# Side-chain edits in a nanobody against cysteine desulfurase

The target was a cysteine desulfurase from Carnobacteriaceae.

Target sequence: MKSNTQSLPGGTTRYGISDQAVRYTLRDNAFSVTKNGNFQYERHLSKQLMDKRAPRLKISVSKDLTDLTISTVAPNGLKKIDLYKNDQRQDARIFAEQILDDLVANRVLEKVDP

Starting nanobody, numbered sequentially: QVQLQESGGGLVQAGGSLRLSCAASGSIQQIYWTGWYRQAPGKEREFVATIFGKPLTFYADSVKGRFTISRDNAKNTVYLQMNSLKPEDTAVYYCAVERRFPDEETYEEAYWGQGTQVTVSS

The predicted pose of the binder on its target:
């Protein structure tokens, strides 16, 4: 049973954890396991590897695969930002949407109706 | 540690084609993001293409429509097919990967190959 759904901050598409996801599904799709056993995905929103100037996408999934959090933060990781309210962030927004669509295609996430 | 071995560079006339390969070995289980970069003498290294996921691919505007990145997961190899080559494509081409460590908090580890020279004569 899915406990919550999430969207990119400021976005309208809602995502949940896929019914088909298991622990190795997340690890095979770039999630790291935290000290507490939860899963975290974090990537700068840039086509270039290691682009520390780009905003970062953060996705957290609880160890029992019931709780999902999706956020976007400034490049230094400290301030939450809304990619939909800043025209200069349009490339990062599109890239984040493409990442989330890829995670849906890989059965990590699923799109859900509002 | 991850080791990357590039191959396929060489000399080619303008309009020609080359296919670069980037074979990965070592601790490859957490490799998710792979890219190609290039550096001409006296210039900064620049992004060429990246591949990840199932797959998503992205290209620099200067190569879009001419270059294709692809991968063969069974061989742990990523390819860059370069068509319609121009003299301005002359550079050393590097592959790079970003590795996710299960208990790491940052993306501090990118691994780079040694580079392969591509020279396009007019």
């Amino acid at each position: 049973m899915k406990s919550n759904t999430q969207s990119l901050p400021g976005g309208t598409t809602r995502y949940g954890i896929s019914d088909q996801a298991v622990r190795y599904t997340l690890r095979d799709n770039a999630f790291s396991v935290t000290k507490n056993g939860n899963f975290q995905y974090e990537r700068h929103l840039s086509k270039q590897l290691m682009d520390k100037r780009a905003p970062r996408l953060k996705i957290s999934v609880s160890k029992d695969l019931t709780d999902l959090t999706i956020s976007t933060v400034a490049p230094n990781g400290l301030k939450k930002i809304d990619l939909y309210k800043n025209d200069q962030r349009q490339d990062a927004r599109i890239f984040a949407e493409q990442i989330l669509d890829d995670l849906v295609a890989n059965r990590v996430l699923e799109k859900v109706d509002p | 540690q991850v080791q990357l071995q590039e191959s396929g560079g060489g000399l080619v006339q303008a309009g020609g084609s080359l296919r670069l390969s980037c074979a990965a070995s070592g601790s490859i289980q957490q490799i998710y993001w792979t890219g190609w970069y290039r550096q001409a003498p006296g210039k900064e290294r620049e992004f060429v293409a990246t591949i990840f996921g199932k797959p998503l691919t992205f290209y620099a505007d200067s190569v879009k429509g001419r270059f294709t990145i692809s991968r063969d997961n069974a061989k742990n190899t990523v390819y860059l097919q370069m068509n319609s080559l121009k003299p301005e494509d002359t550079a050393v081409y590097y592959c790079a990967v970003e590795r996710r460590f299960p208990d790491e908090e940052t993306y501090e580890e990118a691994y780079w190959g040694q580079g392969t020279q591509v020279t396009v004569s007019s």

All structures and binding effects described here were predicted by computation, not measured in a laboratory.

## 1. Leu56Phe + Glu105Gln

The binder's Leu56, in CDR2, lay against Gln98 and Asp102 on a target helix, while Glu105 in CDR3 grazed the target's Glu42. This variant ranked worse than the starting sequence and was dropped. No reliable binding arrangement emerged, so neither the larger ring nor the lost charge could be singled out.

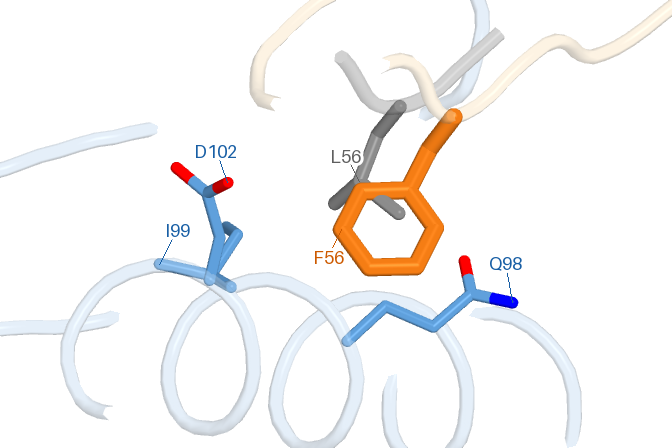
Leu56Phe beside the target's Gln98, Ile99 and Asp102, with the old side chain gray, the new one orange and target residues blue. Throughout, dashed lines are the polar contacts of just the one model drawn; the text goes by what most predictions agree on, which may be fewer bonds.

## 2. Ile31Met + Arg100Pro + Asp103Pro + Ala110Tyr

Ile31 in CDR1 had no stable contact. In CDR3, Arg100 hydrogen-bonded to the backbone of the target's Glu42, while Asp103 and Ala110 brushed the target's Val33 and Met50, respectively.

The variant ranked far better and became the parent sequence. Pro100 rested on the target's Ala30 and Tyr110 on its Met50, while Met31 and Pro103 contributed little direct contact. The binder's Thr50 gained a hydrogen bond to the backbone of target Lys47. The prolines may have stiffened CDR3 while the tyrosine covered nonpolar surface, though no edit was tested alone.

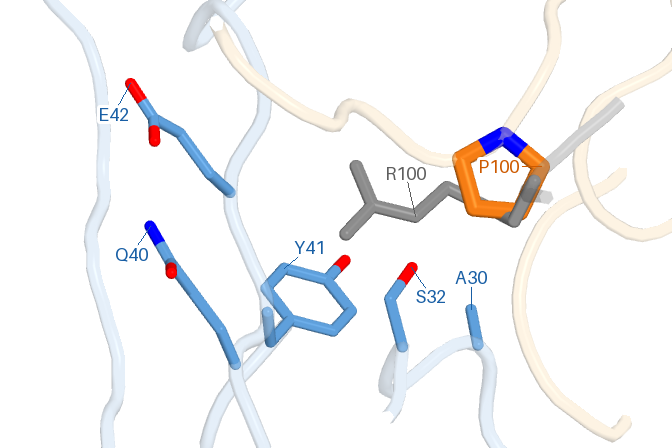
Arg100Pro near the target's Ala30, Tyr41 and Glu42.

## 3. Gln30Leu + Tyr32Asn + Glu98Asp + Phe101Gln

In CDR1, Gln30 skimmed the target's Asp28, and Tyr32 contacted its Arg27, Asp28 and Ala30. In CDR3, Glu98 formed a salt bridge with target Arg43, and Phe101 lightly touched target Ser32.

These edits were expected to hurt greatly, and the complex could not be modelled with confidence. The shorter aspartate may have reached the arginine poorly, but the loss of two aromatic rings offered another explanation.

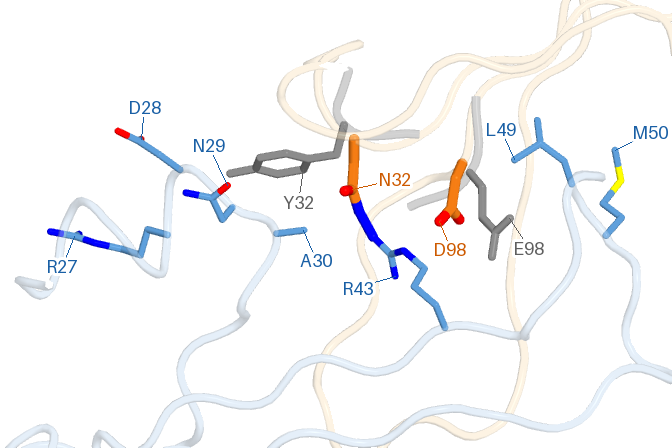
Tyr32Asn and Glu98Asp with the target's Arg27, Asp28, Ala30 and Arg43.

## 4. Tyr32Ser + Lys54Ser + Phe58Ser + Tyr110Ala

Tyr32 lay against the target's Asp28 and Ala30, and Tyr110 against its Met50. In CDR2, Lys54 touched target Asn106, and Phe58 spanned target Lys47, Phe95 and Gln98.

The variant ranked far worse. The binder shifted, with its Ser58 retaining only the target's Lys47 and its Ser32 hardly reaching the target. Ser54 hydrogen-bonded to target Asp102, but this probably could not repay the packing surface lost with three rings.

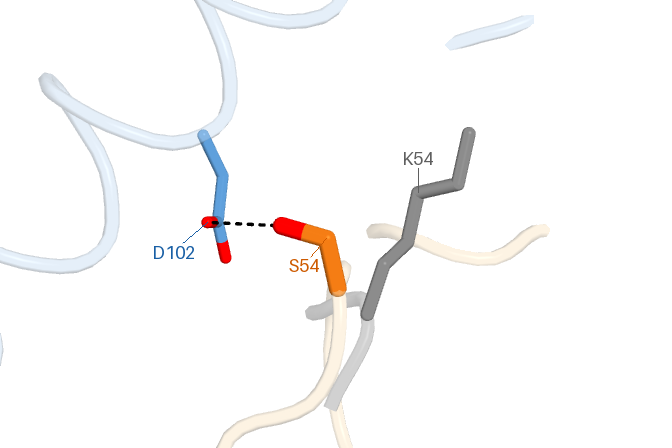
Lys54Ser beside the target's Asp102, with the old binder superimposed on the new pose.

## 5. Gln29Ser + Trp33Leu

Both edits fell in CDR1, where Gln29 had no lasting contact and Trp33 sat against the target's Ala30, Tyr41 and Arg43.

The pair ranked better and was carried forward as the parent sequence. The binder repositioned: Leu33 met the target loop at Lys47, Gln48 and Leu49, while Ser29 made only glancing contact. The previously idle Met31 now packed against target Asn29 and Tyr41, and its backbone hydrogen-bonded to that tyrosine. Removing the bulky indole plausibly let CDR1 settle into this arrangement, although the serine's share was not isolated.

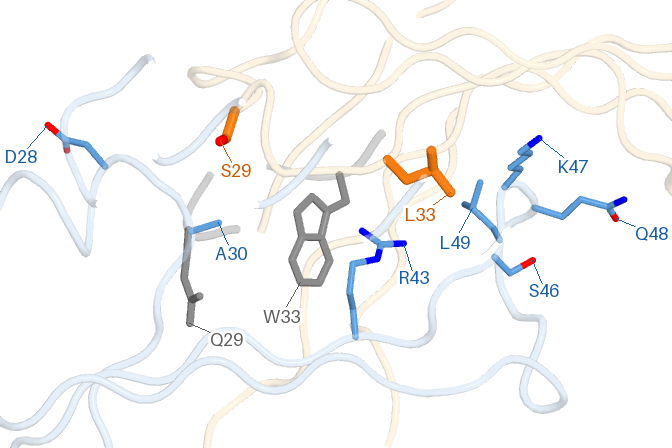
Trp33Leu and Gln29Ser with the target's Asp28, Ala30, Arg43 and Lys47 to Leu49.

## 6. Met31Gly + Glu98Asn + Tyr107Thr + Glu108Gln

Met31 nestled among the target's Asn29, Tyr41, Ile99 and Leu103. In CDR3, Glu98 paired with target Arg43, Tyr107 grazed target Lys52, and Glu108 hydrogen-bonded to the side chain and backbone of target His44.

Together the edits were expected to hurt. Gly31 made backbone hydrogen bonds but lost the packing, Asn98 reduced the salt bridge to hydrogen bonding, and Gln108 lost the bond to the histidine side chain. Giving up nonpolar contact and negative charge near the arginine may both have mattered.

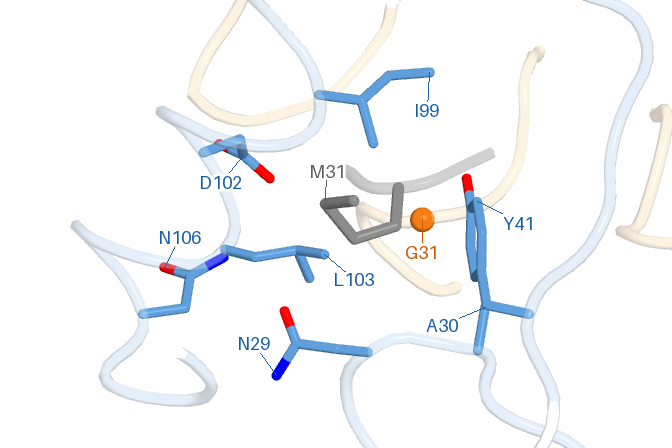
Met31Gly among the target's Asn29, Tyr41, Ile99 and Leu103.

## 7. Leu33Phe + Pro100Phe

Leu33 contacted the target's Lys47 to Leu49, and Pro100 rested on its Ala30 and Tyr41. With phenylalanine at both positions, the variant ranked far worse.

The binder moved, and Phe33 took up the former tryptophan's contacts with target Ala30, Tyr41 and Arg43. Phe100 met target Glu42, while Met31 lost its hold on target Asn29 and Tyr41. This suggested that a ring at position 33 competed with Met31 for the tyrosine, though removing the proline could also have contributed.

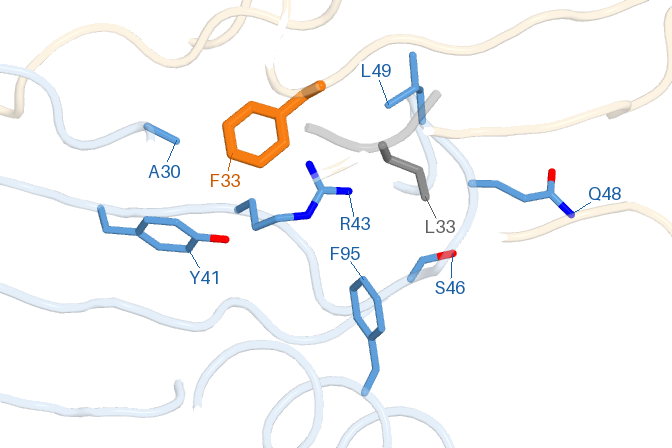
Leu33Phe near the target's Ala30, Tyr41, Arg43 and Leu49.

## 8. Ser29Asp + Phe52Asp + Val97Lys + Thr106Leu

Phe52 in CDR2 leaned on the target helix at Phe95, Gln98 and Ile99. The binder's Ser29, Val97 and Thr106 touched the target only lightly.

The variant fell far below the parent sequence in rank and had no dependable pose. A carboxylate would be costly to bury against that largely nonpolar patch, making Phe52Asp a plausible but unproven cause.

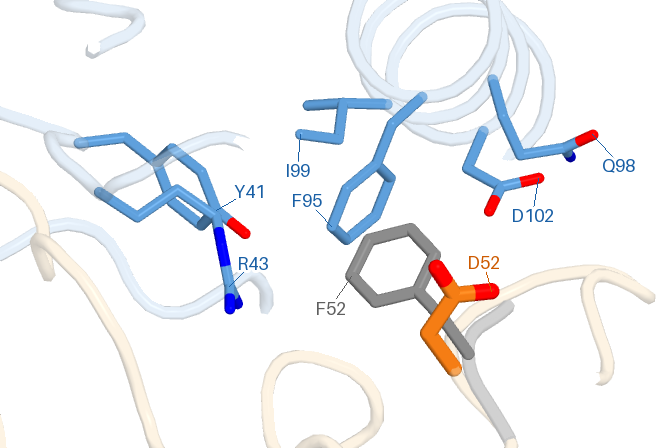
Phe52Asp near the target's Phe95, Gln98 and Ile99, with the variant laid onto the earlier pose.

## 9. Gly53Lys + Val97Ile + Phe101Tyr + Tyr110Phe

Gly53 in CDR2 barely reached target Asp102, and Val97 skimmed target Leu49. Phe101 lay across the target's Glu42, Arg43, His44 and Arg56, with backbone hydrogen bonds to its Ser32 and Glu42. Tyr110 covered target Leu49 and Met50.

Although three edits were conservative, the set was expected to hurt severely. No trustworthy complex was obtained, leaving open whether the lysine, the added hydroxyl at 101 or another change was responsible.

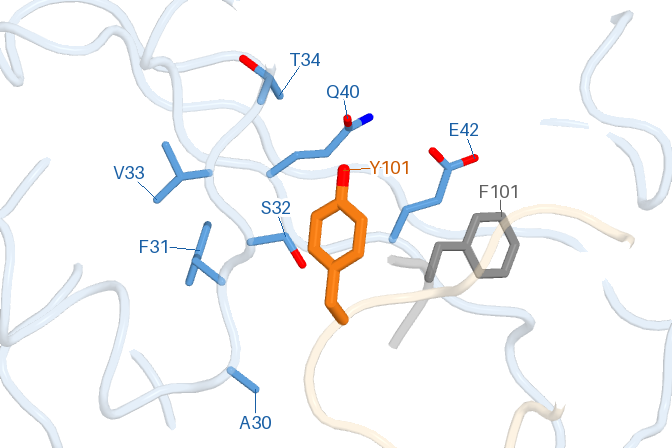
Phe101Tyr near the target's Ser32 and Glu42, with the variant laid onto the earlier pose.

## 10. Met31Gln + Lys54Gly

Met31 occupied the site between target Tyr41 and the helix, and Lys54 lay on the target's Asp102 and Ala105. The variant ranked about level with the parent sequence, which was retained.

Gln31 kept much of the packing and hydrogen-bonded to target Tyr41 and the backbone of target Ile99, while Gly54 made no persistent contact. A long polar side chain apparently suited position 31 too. Either the lysine mattered little or the glutamine offset its loss.

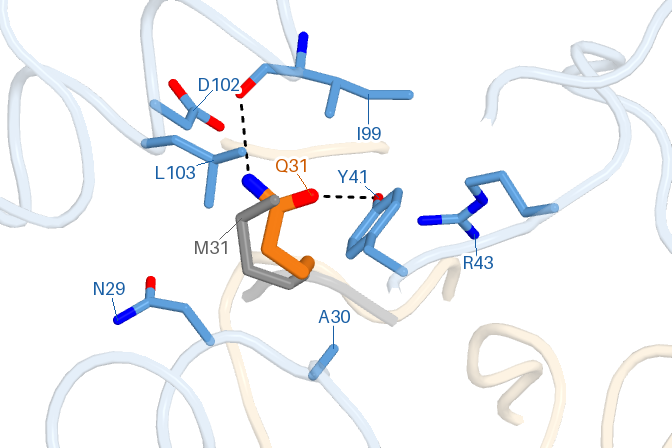
Met31Gln among the target's Asn29, Tyr41, Ile99 and Leu103.

## 11. Leu33Trp + Glu98Arg + Glu108Met + Tyr110Met

Leu33 and Tyr110 both touched the target's Leu49, while Glu98 and Glu108 engaged its Arg43 and His44, respectively. This combination ranked far worse, with no well-defined pose. Arg98 would have put a positive charge opposite the target's arginine, and the restored tryptophan may have disturbed CDR1.

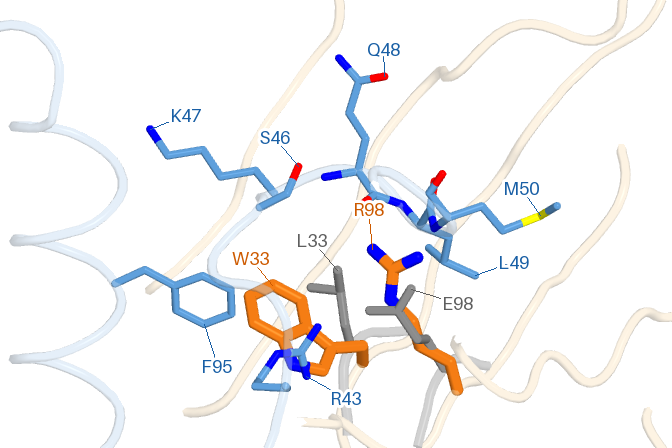
Leu33Trp and Glu98Arg near the target's Arg43 and Leu49, with the variant laid onto the earlier pose.

## 12. Phe52Ile + Phe101Lys

Phe52 bore on the target helix, and Phe101 on the target strands carrying Glu42 and Arg56. Replacing both was expected to hurt substantially.

In the shifted complex, Ile52 kept only target Phe95. Lys101 preserved the backbone bond to target Ser32 but lost the ring's packing and approached target Arg56, a probable repulsion. Met31 also slipped off target Tyr41.

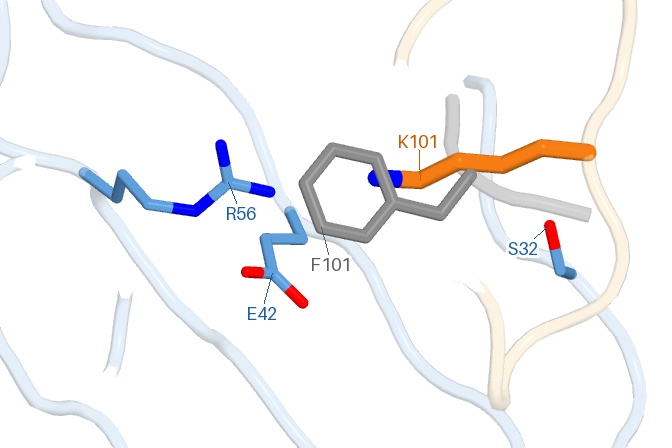
Phe101Lys near the target's Ser32, Glu42 and Arg56, with the old binder superimposed on the new pose.

## 13. Phe101Ala + Glu108Lys

Phe101 and Glu108 both packed against the target's Arg43 and His44. The variant ranked far worse.

The binder shifted, leaving Ala101 with just its backbone bond to target Ser32 and Lys108 scarcely touching target Glu42. Met31 again left target Tyr41. Removing the ring and reversing a charge beside the arginine probably loosened CDR3's grip on this strand.

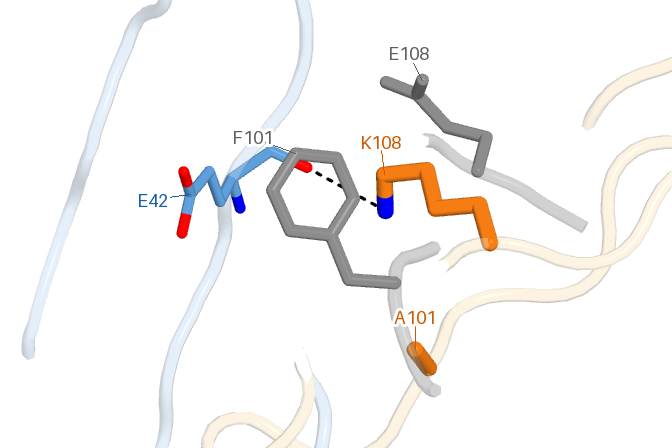
Phe101Ala and Glu108Lys near the target's Glu42, with the old binder superimposed on the new pose.

## 14. Leu33Pro + Gly53Thr + Phe58Leu + Phe101Trp

Leu33 and Phe58 contacted the target's Lys47, Gly53 lay close to its Asp102, and Phe101 covered its Glu42 to His44. A large drop in rank followed, and the binder's placement was uncertain. Proline could have distorted CDR1, or tryptophan could have overfilled its site, but no contacts were available to decide.

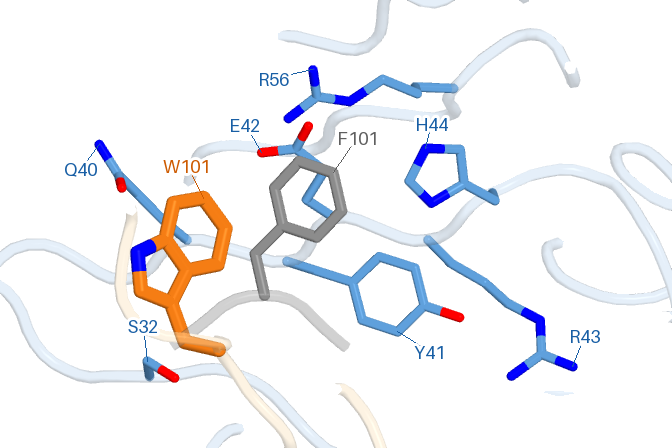
Phe101Trp near the target's Ser32, Glu42, His44 and Arg56.

## 15. Phe52Ile + Glu98Ala

Phe52 packed on the target helix. Glu98, besides its salt bridge, touched target Leu49 and hydrogen-bonded to the backbone of target Met50.

The edits were expected to hurt considerably. Ile52 again reached only target Phe95, Ala98 merely brushed target Leu49, and Met31 lost target Tyr41 as the binder moved. Weakening two separate anchors likely explained the result.

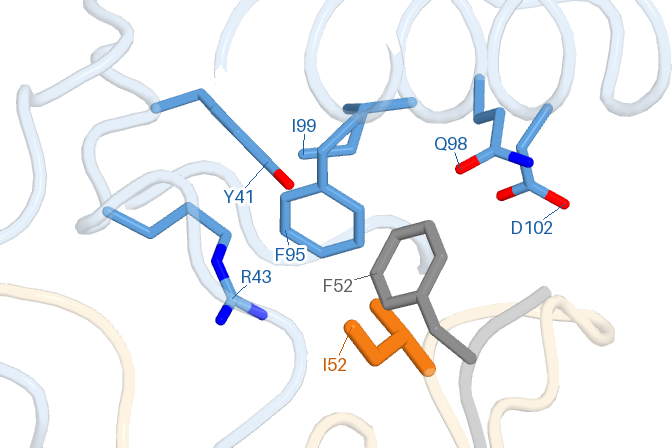
Phe52Ile beside the target's Phe95, Gln98 and Ile99.

## 16. Ser29Thr + Phe52Leu + Phe101Pro + Tyr110Phe

Ser29 grazed the target's Asp28 and Ala30. Phe52, Phe101 and Tyr110 rested on the target's helix, strands and Leu49–Met50 loop segment, respectively. The variant ranked far worse.

Phe110 preserved the tyrosine's packing, but Leu52, like isoleucine, held only target Phe95. Pro101, lacking a backbone NH, lost the hydrogen bonds and most of the packing. Positions 52 and 101 were therefore the likelier causes.

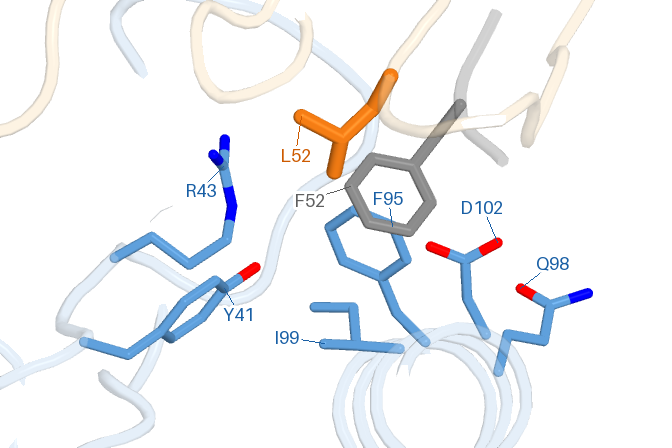
Phe52Leu beside the target's Phe95, Gln98 and Ile99.

## 17. Leu33Val + Phe52Ile + Lys54Asn + Phe101Leu

Leu33 met the target's Lys47 to Leu49, Phe52 and Lys54 its helix, and Phe101 its strands. These four smaller side chains were expected to hurt badly.

The pose changed, with Val33 keeping only target Leu49 and Ile52 only target Phe95. Asn54 and Leu101 hardly touched the target. Hydrophobicity alone seemed insufficient without the original reach and shape.

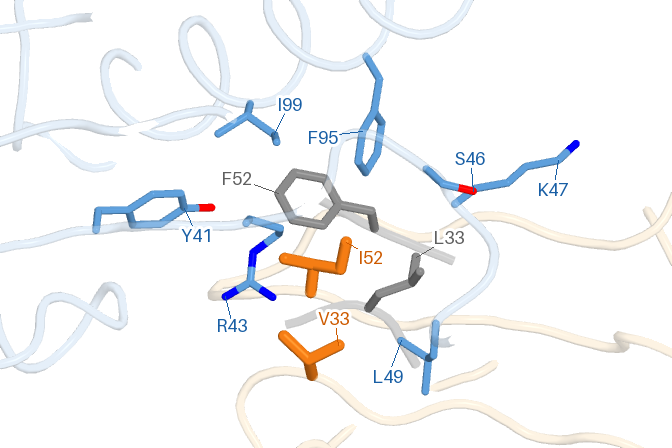
Leu33Val and Phe52Ile near the target's Leu49, Phe95 and Ile99.

## 18. Tyr32Phe + Thr50Ser

Tyr32 lay on the target's Ala30, and Thr50 in CDR2 hydrogen-bonded to the backbone of target Lys47. The ranking was essentially unchanged, and the parent sequence stayed.

Phe32 and Ser50 reproduced both interactions. The ring at 32 and the hydroxyl at 50 were apparently the useful parts.

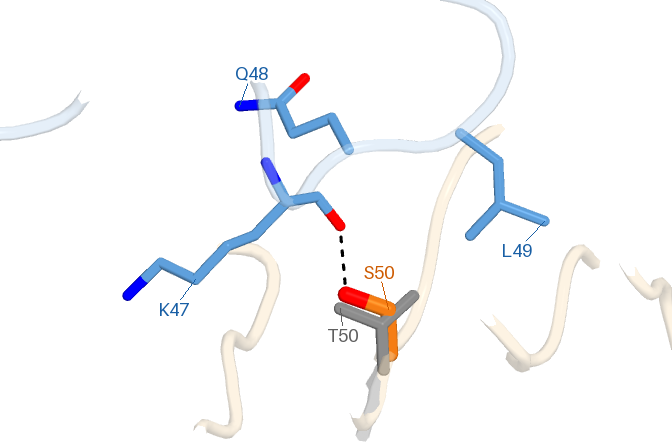
Thr50Ser beside the target's Lys47, Gln48 and Leu49.

## 19. Thr50Tyr + Ala96Met + Glu98Ile + Pro103Tyr

Thr50 bonded to the backbone of target Lys47, Ala96 brushed target Leu49, Glu98 paired with target Arg43, and Pro103 touched target Ser32. The variant ranked far worse.

Tyr50 kept the hydrogen bond, and Tyr103 spread over the target's Val33, Thr34 and Lys35. However, Ile98 lost the salt bridge, Met96 found no steady partner, and Leu33 lost target Gln48 and Leu49. The added surface probably could not compensate for these central losses.

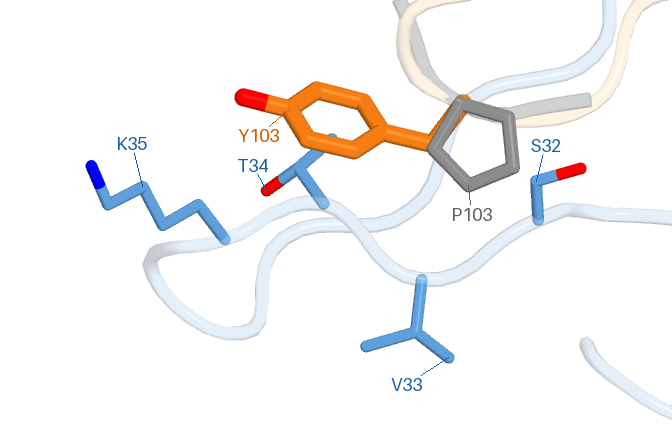
Pro103Tyr beside the target's Ser32, Val33, Thr34 and Lys35.

## What the predictions favored

Variant 5 was the best overall, ranking far better than the start with a confidently predicted interface. It carried Gln29Ser + Ile31Met + Trp33Leu + Arg100Pro + Asp103Pro + Ala110Tyr.

Final sequence: QVQLQESGGGLVQAGGSLRLSCAASGSISQMYLTGWYRQAPGKEREFVATIFGKPLTFYADSVKGRFTISRDNAKNTVYLQMNSLKPEDTAVYYCAVERPFPPEETYEEYYWGQGTQVTVSS

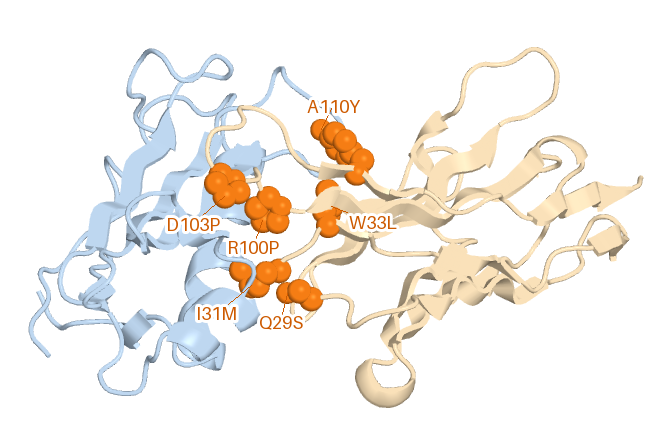
The final complex, with the target pale blue, the binder pale orange and side chains that differ from the start as orange spheres.

Because edits always came in groups, preferences at single positions remained inferences. The predictions favored phenylalanine at binder position 52, against the target's Phe95, Gln98 and Ile99, and at 101, across its Glu42 to His44 and Arg56. They also favored Glu98 opposite target Arg43. Every variant that replaced any of these three ranked worse, as did those replacing Glu108 beside target His44.

In CDR1, the preferred arrangement combined a long methionine or glutamine at 31, against target Tyr41, with leucine at 33 and a ring at 32. The target's Lys47–Met50 loop was best served by that leucine, a small hydroxyl-bearing residue at binder position 50 and a ring at 110. Prolines at 100 and 103 accompanied the largest gain.

The predictions disfavored aromatic bulk at binder position 33, aliphatic or charged replacements for Phe52 and Phe101, and positive charge facing the target's Arg43 or Arg56.